The target was a histidine kinase from Bacillota, possibly a single domain of it: MMQDFAMHLLDLAHNSISAKATRLDLKVEESPSRDVFEISLSDDGCGMDEATVKKARNPFYTSRTTRRVGLGIPLLEGTTKQCAGKFHLRSTLGKGTVIGSTLPYKCIDRPPLGDVGQCVAMILQAAPTLHLTLDYAYESEKFRLDSDEIKATLGDVPIDEPEILLFIQSYVQEHIKALQHGGKSQ

The starting design was a 63-residue minibinder: MSAAMKAILRAFVRVRRFIKRRQKDNGGGDDADLLKDYFELFIELVKIEPRDESDDDRRRRRR

In silico complex, binder last:
Amino acid sequence: MMQDFAMHLLDLAHNSISAKATRLDLKVEESPSRDVFEISLSDDGCGMDEATVKKARNPFYTSRTTRRVGLGIPLLEGTTKQCAGKFHLRSTLGKGTVIGSTLPYKCIDRPPLGDVGQCVAMILQAAPTLHLTLDYAYESEKFRLDSDEIKATLGDVPIDEPEILLFIQSYVQEHIKALQHGGKSQ
Amino acid sequence: MSAAMKAILRAFVRVRRFIKRRQKDNGGGDDADLLKDYFELFIELVKIEPRDESDDDRRRRRR
């Protein structure tokens, strides 16, 4: 059971890495005023056919075989259903996967967002060559991270150096906190 | 990233390169502590920077 959505994102990102994705796009939206919380991941990995998608959504099947693949898909679907949200999963063999969840922001049982900055840093630690983007929105305010932009700025310094990963974690978290703080109401 | 954040990251990369060269030349543990101190300062700058990017921050500064 995931404590927060950052853990959901991280677990699902490991599926993208295992699928040999070269690109992973994360989206997070928080809108108390519209009562919307949304996350999604889109990768260009190997993808799944319909039969594999059905197996990947079954928690009993994935718990027996997912020591190699992870339990992220059924866990996100379960969290989504807990808040009567909408779960979506689209995957095409050879093309990649899109997975996500939209649910009421004010759902009492909704887990917190968690440390998205830590999630981003851990993804880059696990897959330093990945082109990772994060698009975060709080109401009308937006923040975007692009790992290729960071790599271009770093030059010869590897993105997975410990101090660089801590920078990325802090950079993302401080921007998210600033948007949440500037946008808070009630 | 804002132009200011890119400049801050580039400055950190330059400081890191300087300290790493000293470590190679001197073999020093004191240089590891120096890198940690500069990194902590760099992280504090990151905490300040997000507010300089908003239109509201620009308006407040133009008083």

The site was largely helical, with hydrophobic target residues (L154, I164, F167, Y171) lying among glutamates (E149, E161, E163, E174). Two binder helices lay against it, the first following the N-terminal loop and the second bearing F39 through P50. Residues numbered 140 and above belong to the target, and all mutations were in the binder. Structures and binding changes alike were computed, not measured, and reflect how a predictive model judged each interface. Each variant was built on, and compared with, the best design so far, called the current lead.

## Variant 1: R16F

R16, in the first helix, packed against target V157 and formed salt bridges with E161 and E163. When introduced into this binder, R16F had essentially no effect on predicted binding and was not kept. The ring lay against the same three residues, so added packing may have offset the lost charge pairs.

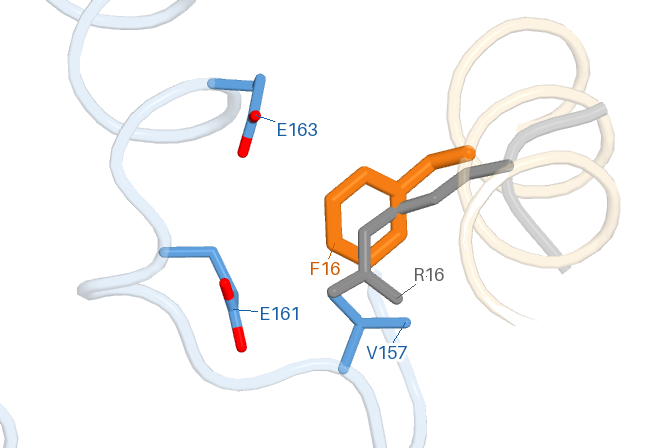
R16F beside target V157, E161 and E163, with the old side chain gray, the new one orange and target residues blue. The close-ups each come from a single predicted structure, whose polar contacts are dashed; only those that persist from model to model count as bonds in the text.

## Variant 2: M1K+F39L

M1 hydrogen-bonded to target E149 through its backbone and rested on E149, I150, T153 and Y171, while F39 covered E163 and L166. The takeaway for M1K+F39L was that predicted binding deteriorated, and the starting design remained the lead. The variant could not be placed with confidence. Lysine may have suited the partly hydrophobic surroundings of M1 poorly, but neither mutation was tested alone.

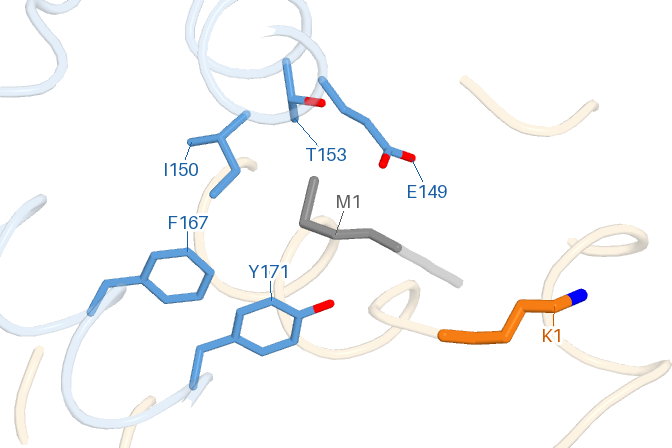
M1K, laid onto the earlier design's pose, near target E149, I150, T153 and Y171.

## Variant 3: P50A

P50, in the second helix, lay against target E174 and H175. For the P50A variant, the predicted affinity improved greatly, and it became the current lead. Alanine kept both contacts. Farther along, binder E53 gained packing and a hydrogen bond with H175, and R58 reached E141. Proline lacks the amide hydrogen that a helix needs, so removing it probably let this stretch settle along the target.

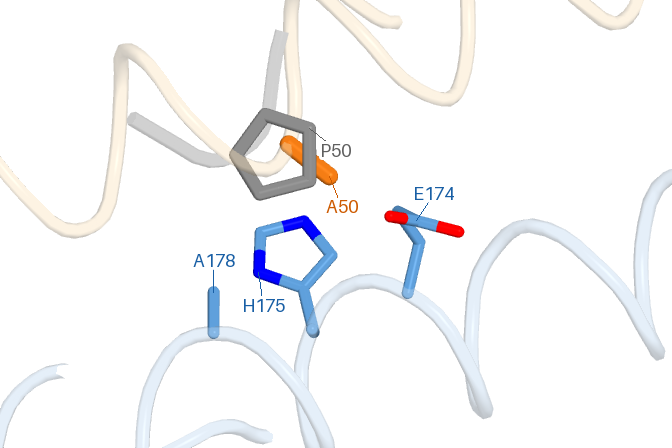
P50A near target E174, H175 and A178.

## Variant 4: F39Q+R58H

F39 touched target E163 and L166. R58 formed a salt bridge with E141, packed on E141 and G182, and hydrogen-bonded to the backbone of A178 and L179. With F39Q+R58H, affinity was expected to stay put, and the lead was unchanged. Q39 kept both contacts and bonded to the backbone of E163, while H58 bonded to E141 and the backbone of G182. These hydrogen bonds may have compensated for those lost.

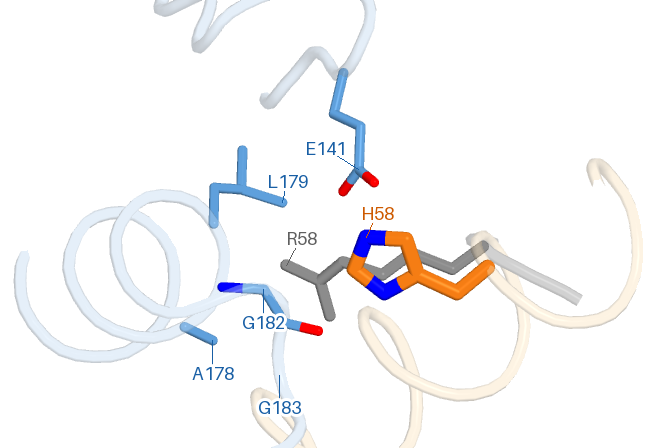
R58H near target E141, A178, L179 and G182.

## Variant 5: F39Y+K47R

In the second helix, F39 packed on target E163 and L166, and K47 on E174. When introduced together, F39Y+K47R impaired predicted binding and were discarded. Y39 hydrogen-bonded to E163 but left L166, and R47 still touched E174. Binder V13 also lost L154 and V157. Reduced hydrophobic packing may have outweighed the new bond, though the responsible mutation could not be identified.

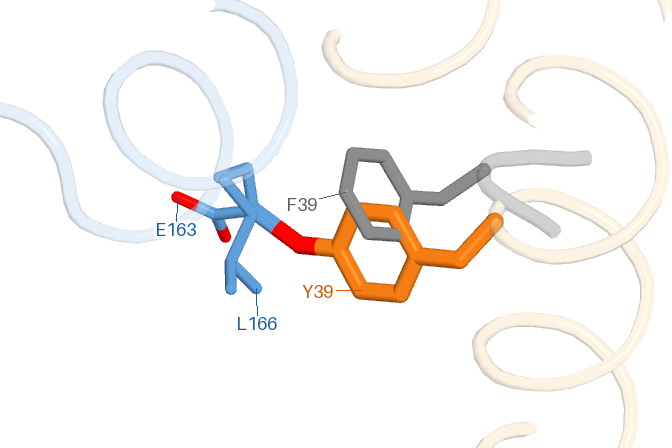
F39Y beside target E163 and L166.

## Variant 6: D57Q

D57, late in the second helix, had no stable contact with the target. The takeaway for D57Q was that modelled binding held steady, so it was not adopted. Glutamine packed on target E141 and bonded to the backbone of K142, and binder S54 gained contact with A178. However, E53 lost its hydrogen bond to H175, and the changes may have cancelled out.

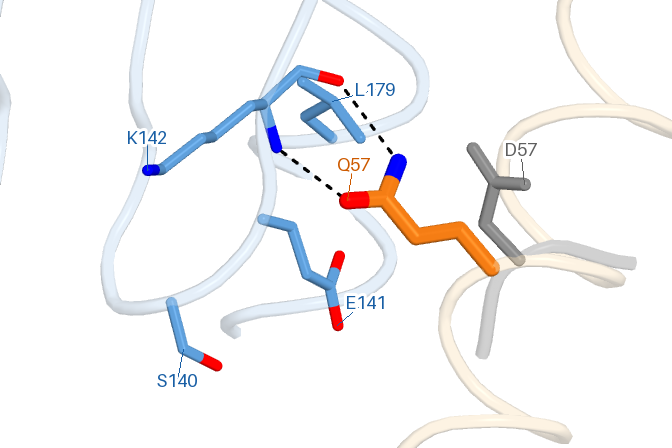
D57Q near target S140, E141, K142 and L179.

## Variant 7: K6Y+K47H

K6, in the first helix, packed on target E149 and formed a salt bridge with it, while K47 lay against E174. For the K6Y+K47H variant, the predicted affinity declined sharply, and the lead stood. No reliable binding pose emerged. Both mutations removed a positive charge beside a glutamate, a plausible cost on this acidic surface.

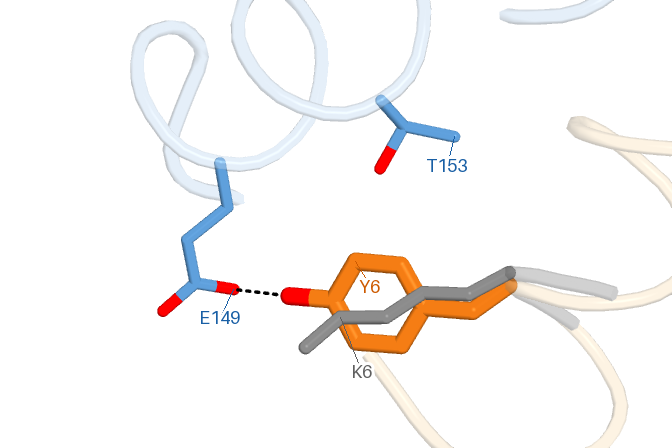
K6Y beside target E149 and T153.

## Variant 8: K6M

Here the lysine paired with target E149 was replaced on its own. With K6M, affinity was expected to decrease, and the mutation was dropped. Methionine only grazed E149 and T153. Since it resembles lysine in length but is uncharged, the salt bridge probably mattered, a reading that also fitted the K6Y result.

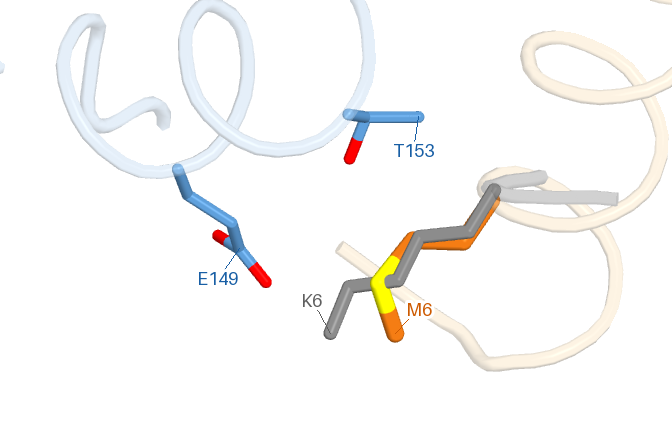
K6M beside target E149 and T153.

## Variant 9: L9Y+F39M

L9 sat in the first helix against target T153, L154 and F167, and F39 against E163 and L166. When introduced into the current lead, L9Y+F39M severely impaired predicted binding and were rejected. The model found no convincing arrangement for the complex. A bulky, hydroxyl-bearing ring may not have fitted the hydrophobic space around L9, although F39M could have contributed.

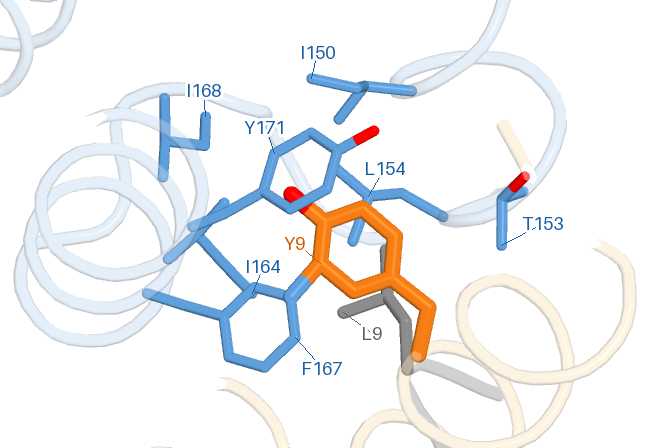
L9Y among target T153, L154, I164 and F167.

## Variant 10: K47N+A50H

K47 touched target E174, and A50 touched E174 and H175. The takeaway for K47N+A50H was a steep deterioration in predicted binding, and both were discarded. N47 merely brushed S170 and E174. H50 packed on E174, H175 and A178 and hydrogen-bonded to H175, but binder V46, E53 and R58 lost packing on Y171, H175 and E141, respectively. The larger residue may have propped the helix away, or the lost lysine may have loosened it.

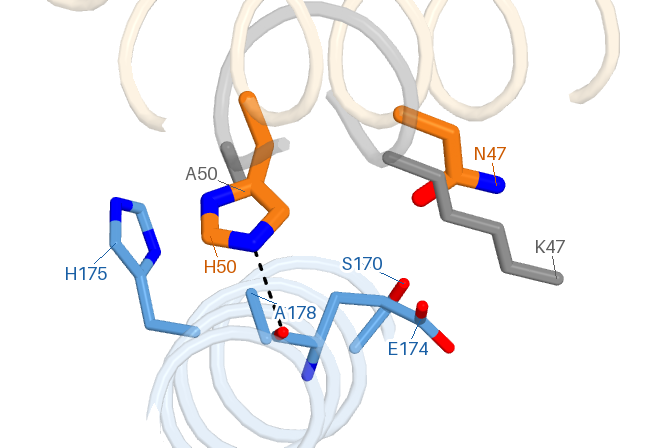
K47N+A50H near target S170, E174, H175 and A178.

## Variant 11: M1S+F42Y

M1 contacted target E149, I150, T153 and Y171, while F42, in the second helix, packed on F167 in the current lead. For the M1S+F42Y variant, the computed affinity declined sharply, and the lead stood. Neither new residue held a lasting contact, and binder R58 lost its salt bridge with E141. Serine was perhaps too short to replace methionine's packing, and tyrosine's hydroxyl may have been unwelcome near F167.

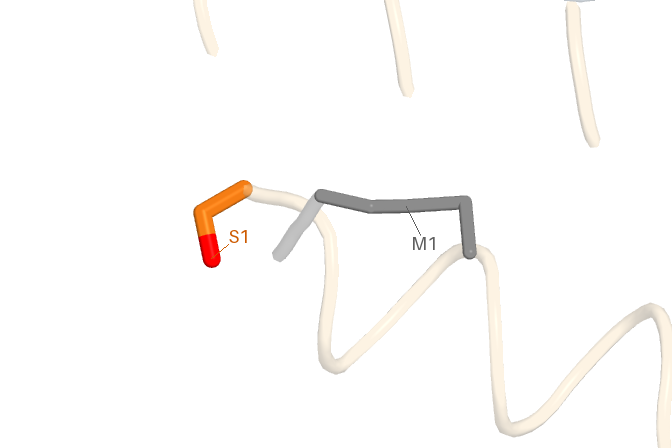
M1S, with the old binder laid onto the new pose and no target residue close enough to be drawn.

## Variant 12: L9E+R16W

L9 packed on target T153, L154 and F167, and R16 paired with E161. With L9E+R16W, affinity was expected to fall steeply, so neither was kept. The pose was too uncertain to assign contacts. Because an aromatic residue had been tolerated at position 16, the likelier cause was placing a negative charge against a hydrophobic patch on an acidic surface.

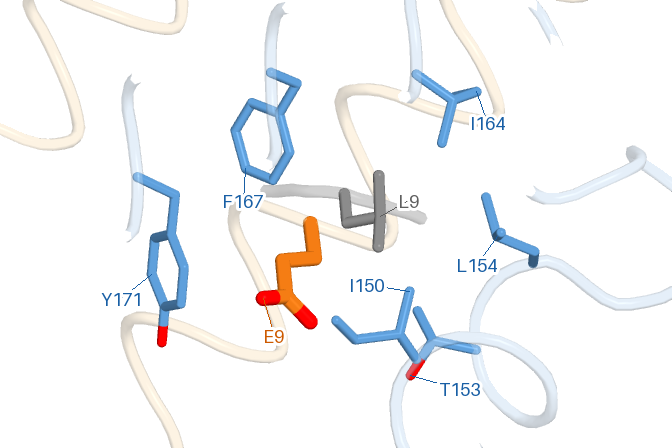
L9E among target T153, L154, I164 and F167.

## Variant 13: M5L+R51V

M5, in the first helix, lay on target F167 and Y171, and R51, in the second, formed a salt bridge with E174. When introduced together, M5L+R51V strongly impaired predicted binding and were set aside. L5 kept Y171 but traded F167 for H175, and V51 scarcely reached A178. Binder R58 also lost its bonds to the backbone of A178 and L179. Either the altered packing or the missing charge pair could have been responsible.

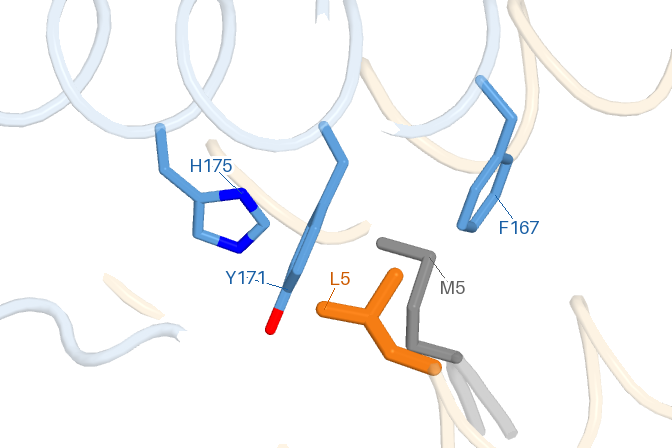
M5L near target F167, Y171 and H175.

## Variant 14: R16F+F39L

R16 formed a salt bridge with target E161, and F39 packed on E163 and L166. The takeaway for R16F+F39L was that predicted binding improved, and this variant became the current lead. F16 covered V157, E161 and E163, while L39 kept its predecessor's contacts and added F167. Binder I8 and F12 also reached F167, and R17 bonded to the backbone of L154.

The smaller leucine may have let the helices close around F167. Yet R16F had been neutral alone and F39L had fared worse alongside M1K, both before P50A, so neither could be credited individually.

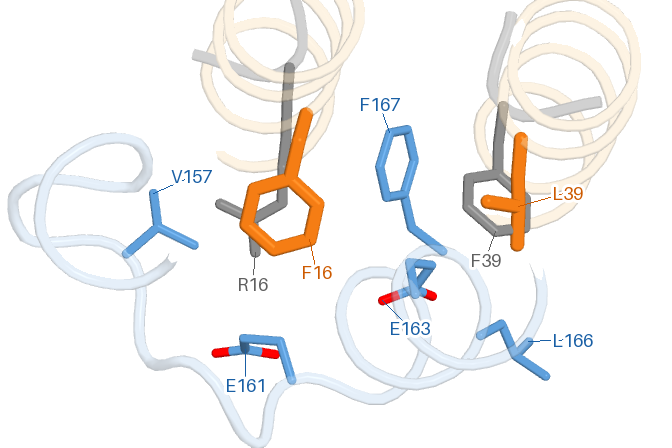
R16F+F39L against target V157, E161, E163, L166 and F167.

## Variant 15: I43L+S54V

In the second helix, I43 packed on target S170, while S54 touched A178 and hydrogen-bonded to its backbone. For the I43L+S54V variant, the predicted affinity improved, and both mutations were retained. L43 only skimmed L166, F167 and S170, whereas V54 gave up the hydrogen bond and packed on A178 and L179. Binder R58 regained a bond to the backbone of L179. Valine's fit to this hydrophobic spot was a plausible explanation, though it was not tested alone.

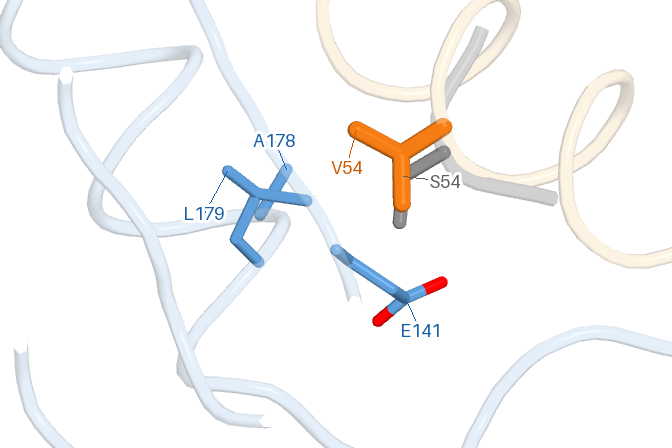
S54V near target E141, A178 and L179.

## The final design and the target's preferences

The best design overall carried R16F+F39L+I43L+P50A+S54V, had a confidently modelled interface and was predicted to bind far better than the start: MSAAMKAILRAFVRVFRFIKRRQKDNGGGDDADLLKDYLELFLELVKIEARDEVDDDRRRRRR

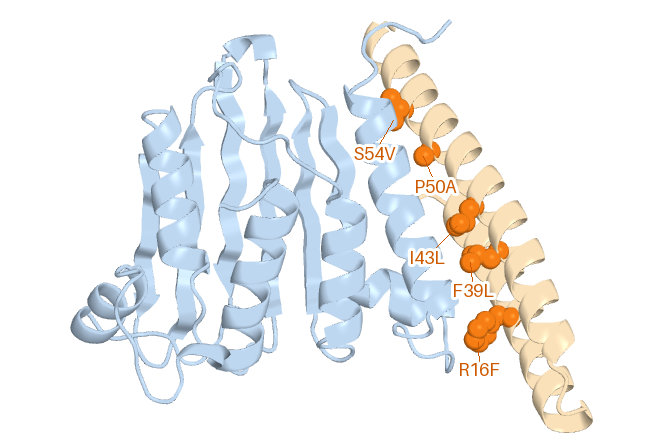
The final complex, with the target pale blue, the binder pale orange and side chains that differ from the start as orange spheres.

The predictions favored hydrophobic coverage of target L154, F167 and Y171, supplied by binder M1, M5, I8, L9, F12, V13 and V46. Every variant altering M1, M5 or L9 fared worse, although each carried a second mutation. The clearest preference was for small, helix-compatible alanine at position 50, facing E174 and H175. Phenylalanine at 16 with leucine at 39 was favored around E163, as was leucine at 43 with valine at 54, the latter covering A178 and L179.

Around this core, the predictions favored positive charges facing target glutamates, most clearly K6 at E149 and less certainly K47 and R51 at E174. R58 paired with E141, but histidine was tolerated there alongside F39Q. They argued against proline or a bulky residue at 50, a charged or large polar residue at 9, and loss of the charge at 6. New hydrogen bonds alone did not ensure better predicted binding, particularly where packing was lost elsewhere.